The target was a tautomerase cis-CaaD-like domain-containing protein from an Acidimicrobiaceae bacterium: MPFYHAIVRPEVLAPADREALSKDVTNVHCDVTGAPRTFVHVLYTVDDANRLPDDIDVLYRANIRSGRTTEQKAELTTRLQNATAERTSASASRVAIHIEETEASFVMEGGSLLPEPGSPEEEAWKALDT

The starting binder was a nanobody: EVQLQASGGGFVQPGGSLRLSCAASGYDIGLFIMGWFRQAPGKEREFVSAISSGGGPTTYYADSVKGRFTISRDNSKNTVYLQMNSLRAEDTATYYCAPRYYVGGGYGPEDYYYWGQGTQVTVSS

All structures and outcomes here came from computational prediction, and none was measured. Residues are numbered sequentially along each chain.

In the binder's CDR1, Asp28 held target Arg51 through a salt bridge and a backbone hydrogen bond. Binder Tyr27, Leu31 and Phe32, with framework Val2, covered a patch formed by target Arg51, Leu52, Pro53 and Leu59. Binder Ile33 rested on target His98, and Ser53 in CDR2 hydrogen-bonded to target Arg61.

In CDR3, Tyr101 lay against target Ile56 and Ala96, Tyr102 met target Thr77 and Ile97, and Tyr114 reached target Pro53 and Asp55. Binder Glu1 sat near the similarly charged target Asp54. This design was the first baseline, and every substitution below was in the binder.

## Mutant 1

Under Ser53 to Arg and Tyr114 to Lys, predicted binding was worse. Ser53 had hydrogen-bonded to target Arg61, and Tyr114 to target Asp55. The mutant could not be placed reliably, but an arginine facing Arg61 may have brought charge repulsion.

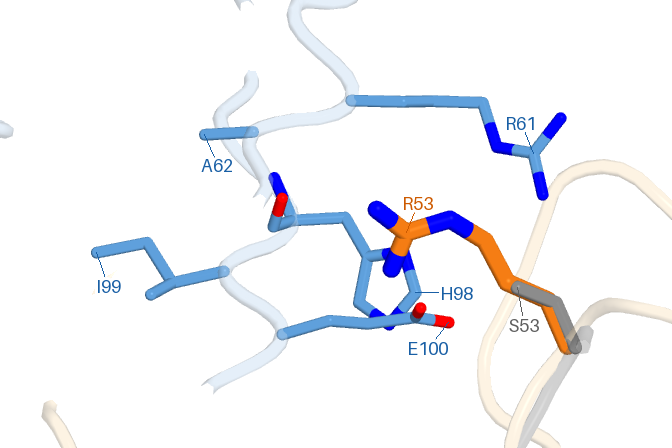
Ser53 to Arg, overlaid on the baseline pose, with the old side chain gray, the new one orange, and target residues including Arg61, His98 and Glu100 blue. In every panel, a dashed line is a polar contact in that particular model; a bond that most other predictions lack is treated as absent in the text.

## Mutant 2

Should Asp28 to Leu and Ser53 to Pro be made, recognition of the target was expected to deteriorate. Leucine lacks the charge that paired with target Arg51, and proline has no hydroxyl to offer target Arg61. Either loss could have mattered, though the new contacts were uncertain.

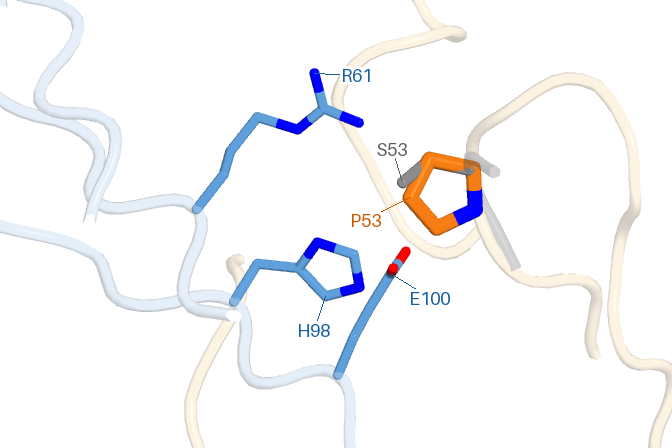
Ser53 to Pro, overlaid on the baseline pose beside target Arg61, His98 and Glu100.

## Mutant 3

The computed outcome of Asp28 to Gln and Tyr102 to Leu was a loss of engagement. Tyr102 had touched target Thr77 and bonded to target Ile97 through its backbone, which leucine could also do. Glutamine could not keep the salt bridge to target Arg51, but neither substitution was isolated and no dependable pose emerged.

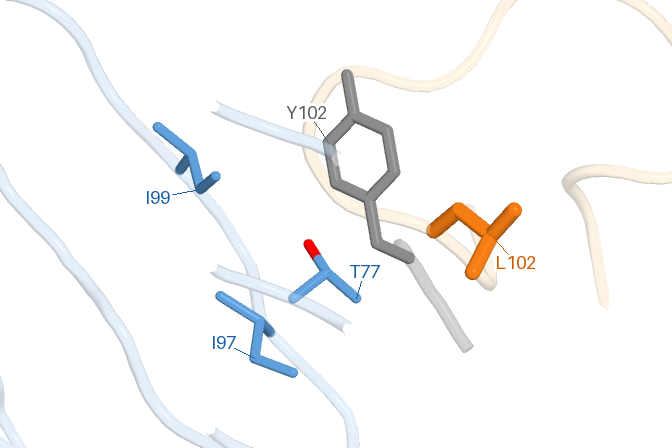
Tyr102 to Leu, overlaid on the baseline pose near target Thr77, Ile97 and Ile99.

## Mutant 4

Asp28 to Glu with Ser53 to Asn probably impaired binding, according to the prediction. The charge facing target Arg51 and the polarity facing target Arg61 were preserved, yet the binder's placement became doubtful. Both side chains grew, so reach may have mattered alongside chemistry.

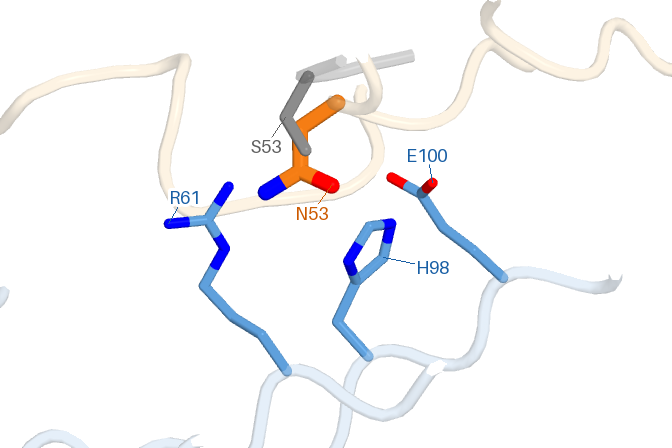
Ser53 to Asn, with target Arg61, His98 and Glu100.

## Mutant 5

Under Tyr27 to His and Ser52 to Val, modelled binding was worse, with no trustworthy pose. Histidine offers a smaller ring than the tyrosine that had covered target Pro53. Binder Ser52 had made no consistent target contact, so any effect there may have come through loop shape.

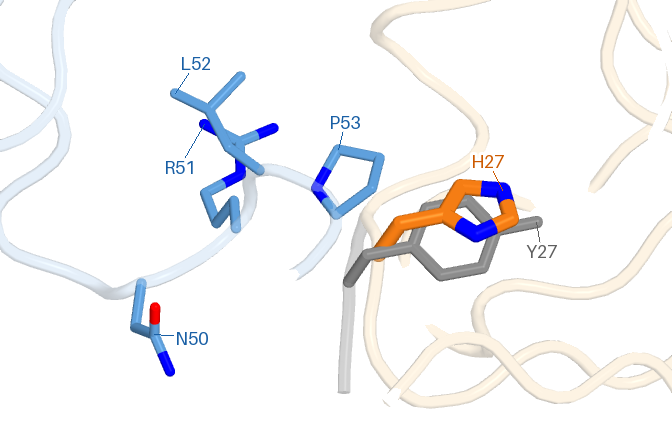
Tyr27 to His, beside target Arg51, Leu52 and Pro53.

## Mutant 6

Were Asp28 to Leu and Tyr102 to Met made together, recognition was predicted to decline. The pair removed the charge opposite target Arg51 and replaced the ring on target Thr77 with a flexible chain. Whether methionine made useful contacts remained unresolved.

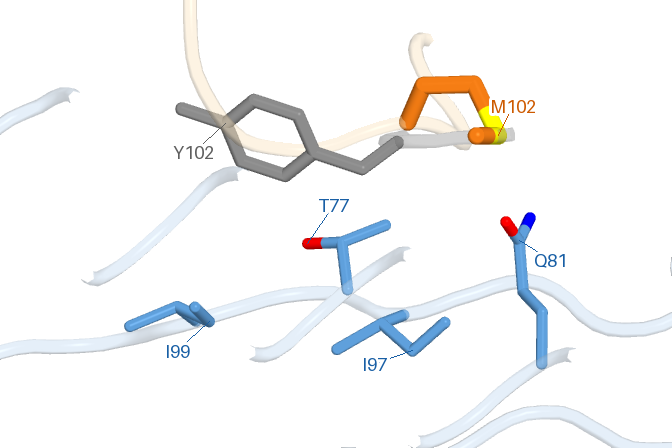
Tyr102 to Met, among target Thr77, Gln81, Ile97 and Ile99.

## Mutant 7

The predicted result of Ser53 to Arg and Tyr102 to Asn was weaker engagement. Arginine again risked repelling target Arg61, while asparagine offered less nonpolar surface to target Thr77. Without a reliable complex, both explanations remained inferences.

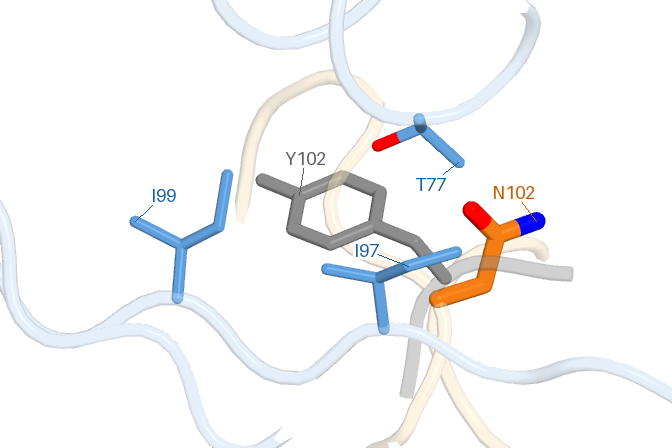
Tyr102 to Asn, near target Thr77, Ile97 and Ile99.

## Mutant 8

Gly26 to Ile with Leu31 to His likely weakened binding, as modelled, and left the pose unclear. Gly26 had only grazed target Leu52 and Pro53, whereas Leu31 had nestled against target Arg51, Leu52 and Leu59. Histidine may have suited that largely nonpolar patch poorly, or losing glycine may have strained the loop.

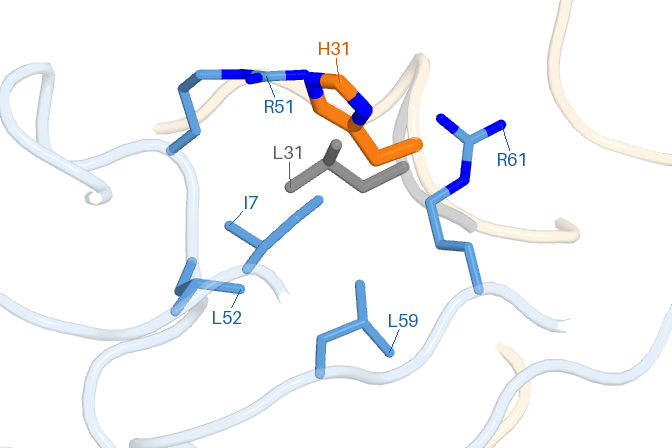
Leu31 to His, overlaid on the baseline pose by target Arg51, Leu52 and Leu59.

## Mutant 9

Under Tyr27 to Asp and Tyr102 to Val, computed binding was poorer. The rings that had rested on target Pro53 and Thr77 both gave way to short side chains. Reduced packing was a plausible cause, although the new arrangement was too uncertain to confirm it.

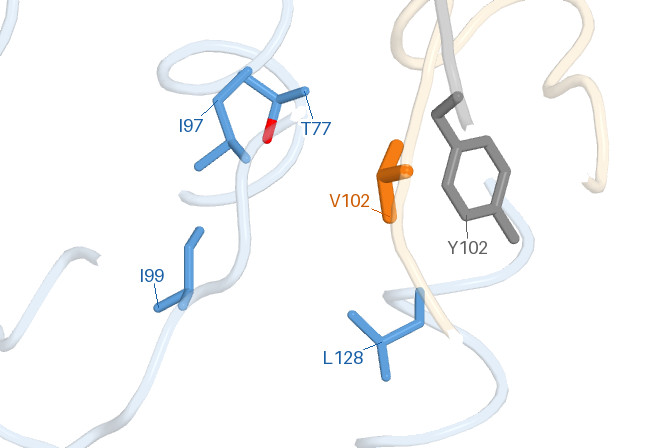
Tyr102 to Val, with target Thr77, Ile97, Ile99 and Leu128.

## Mutant 10

Should Phe32 to Trp and Tyr101 to Phe be combined, recognition was expected to suffer. Phe32 had lain against target Pro53 and Leu59, and Tyr101 against target Ile56 and Ala96. Staying aromatic did not preserve a convincing pose, perhaps because tryptophan was too bulky or the tyrosine hydroxyl mattered.

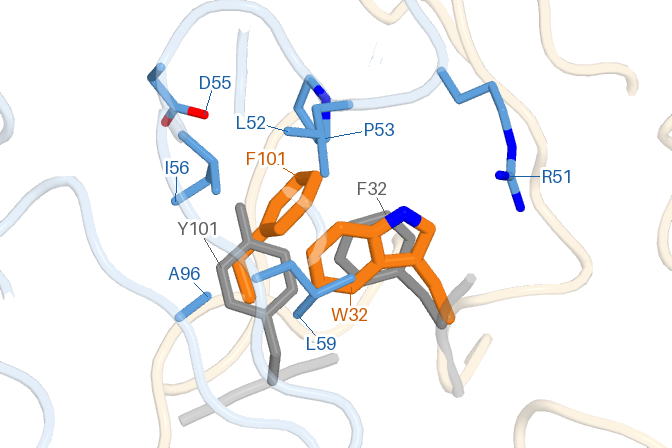
Phe32 to Trp and Tyr101 to Phe, overlaid on the baseline pose near target Pro53, Ile56, Leu59 and Ala96.

## Mutant 11

The modelled outcome of Tyr27 to Lys and Asp28 to Tyr was a loss of engagement. The ring on target Pro53 and the acid paired with target Arg51 were both replaced. A more positive loop may have been unwelcome beside that arginine, though its position could not be established.

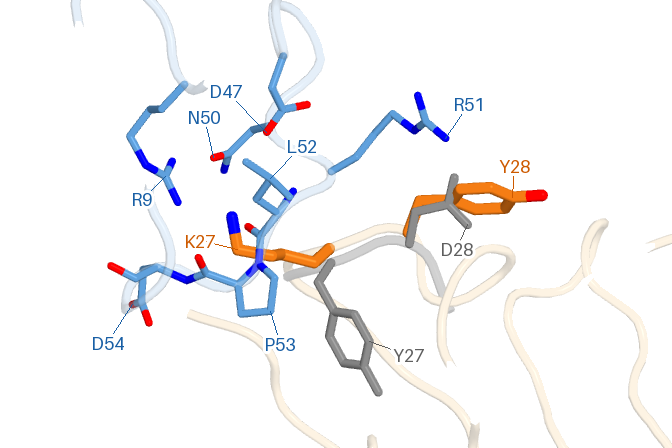
Tyr27 to Lys and Asp28 to Tyr, overlaid on the baseline pose around target Arg51, Pro53 and Asp54.

## Mutant 12

Gly26 to Gln with Tyr102 to Glu probably impaired binding in the model. Gly26 had been marginal to the interface, while Tyr102 had sat by target Thr77 and Ile97. Burying a charge there could have been costly, but no firm pose was available to judge from.

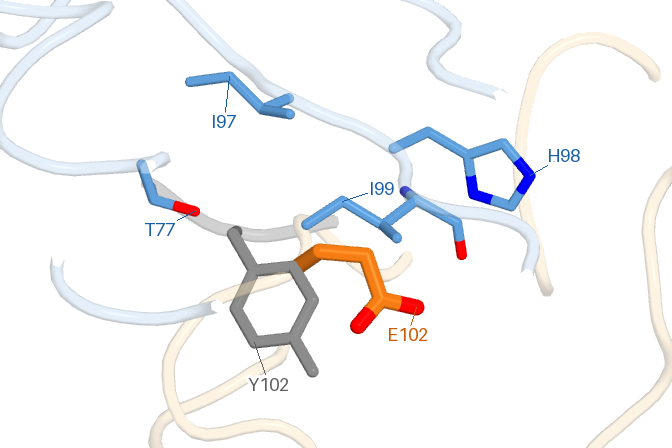
Tyr102 to Glu, beside target Thr77, Ile97, His98 and Ile99.

## Mutant 13

Under Asp28 to Leu and Tyr114 to Phe, predicted binding was worse. The new side chains could supply neither the salt bridge to target Arg51 nor a hydrogen bond to target Asp55, which may explain the ill-defined complex. The starting design remained the baseline.

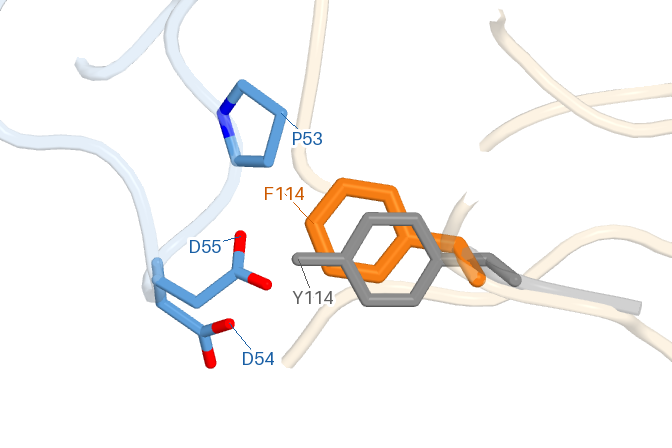
Tyr114 to Phe, overlaid on the baseline pose by target Pro53, Asp54 and Asp55.

## Mutant 14

Should Ile33 to Phe and Val103 to Thr be made, recognition was predicted to improve. Phe33 kept isoleucine's contact with target His98 and extended to target Glu100. Val103 had lacked a steady partner, but Thr103 paired backbone to backbone with target Ile97 and hydrogen-bonded to the backbone of target Ile99. Binder Leu31 also gained a backbone hydrogen bond to target His98.

Threonine adds a hydroxyl to a valine-like shape, which plausibly suited the exposed strand backbone. The credit could not be divided, and both substitutions entered the baseline.

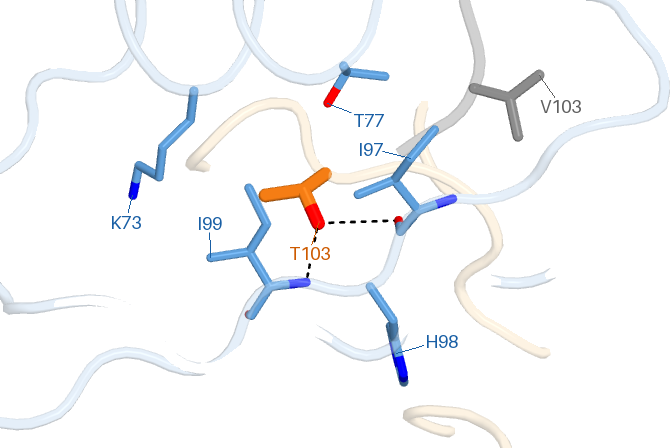
Val103 to Thr, with the old binder overlaid on the new pose along target Ile97, His98 and Ile99.

## Mutant 15

The computed outcome of Asp28 to Asn and Gly105 to Tyr was a large loss of engagement against the new baseline. Asparagine kept aspartate's size but dropped the charge facing target Arg51. Gly105 had merely brushed target Thr70, and tyrosine may have crowded that spot or distorted CDR3. No credible pose resulted, and neither substitution was kept.

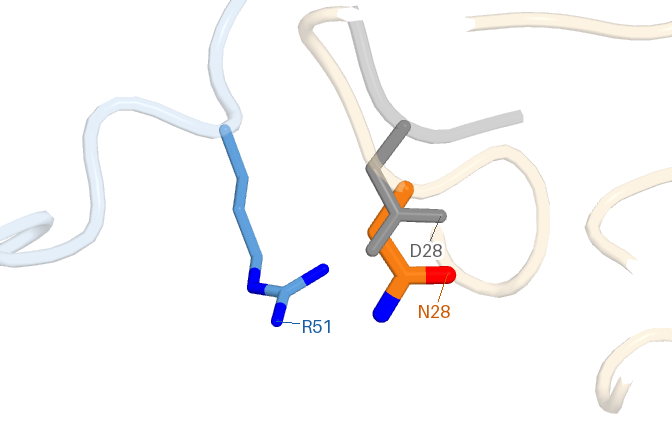
Asp28 to Asn, opposite target Arg51.

## Mutant 16

Arg100 to Ile with Tyr102 to Leu probably improved binding, and by a large predicted margin. Arg100 had scarcely reached target His98, whereas Ile100 hydrogen-bonded to it through the backbone. Tyr102 had rested on target Ala96 in this baseline, and Leu102 added contacts with target Thr77, Gln81 and Ile97, apparently fitting between helix and strand. Meanwhile, binder Leu31 lost its contact with target Leu52 and its bond to His98, and binder Tyr114 lost its bond to target Asp55.

The same leucine had appeared in the poorer mutant 3, so its value may have depended on its neighbours or been masked there by Asp28 to Gln. Ile100 and Leu102 were both kept.

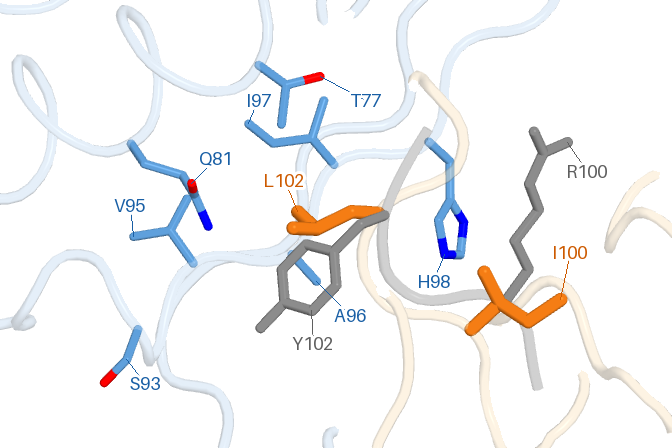
Arg100 to Ile and Tyr102 to Leu, with target Thr77, Gln81, Ala96, Ile97 and His98.

## The resulting design

The best design was mutant 16, which carried Phe33, Ile100, Leu102 and Thr103 and was predicted to bind far better than the start, with a confidently modelled interface: EVQLQASGGGFVQPGGSLRLSCAASGYDIGLFFMGWFRQAPGKEREFVSAISSGGGPTTYYADSVKGRFTISRDNSKNTVYLQMNSLRAEDTATYYCAPIYLTGGGYGPEDYYYWGQGTQVTVSS

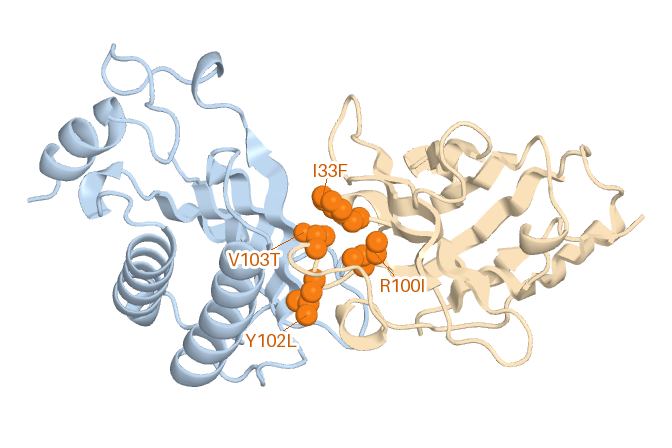
The final complex, with the target pale blue, the binder pale orange and side chains differing from the start as orange spheres.

The predictions favored a binder that hydrogen-bonded along the target strand from Ile97 to Ile99, using the backbones of binder Ile100, Tyr101 and Thr103 and a small hydroxyl-bearing side chain at 103. They also favored branched nonpolar residues at binder positions 100 and 102, and an aromatic ring at 33 over target His98 and Glu100, although these gains all came in pairs.

Around target Pro53, the preferred binder kept Tyr27, Phe32 and Tyr101, the last also hydrogen-bonding to target Asp55. It retained nonpolar Leu31 and short, acidic Asp28 against target Arg51, with small, polar Ser53 facing target Arg61. Every mutant that altered binder Tyr27, Asp28 or Ser53 fared worse, always with another substitution present. The predictions therefore argued against replacing those residues, placing positive charge near the target's arginines, or adding bulk at binder Gly26 and Gly105.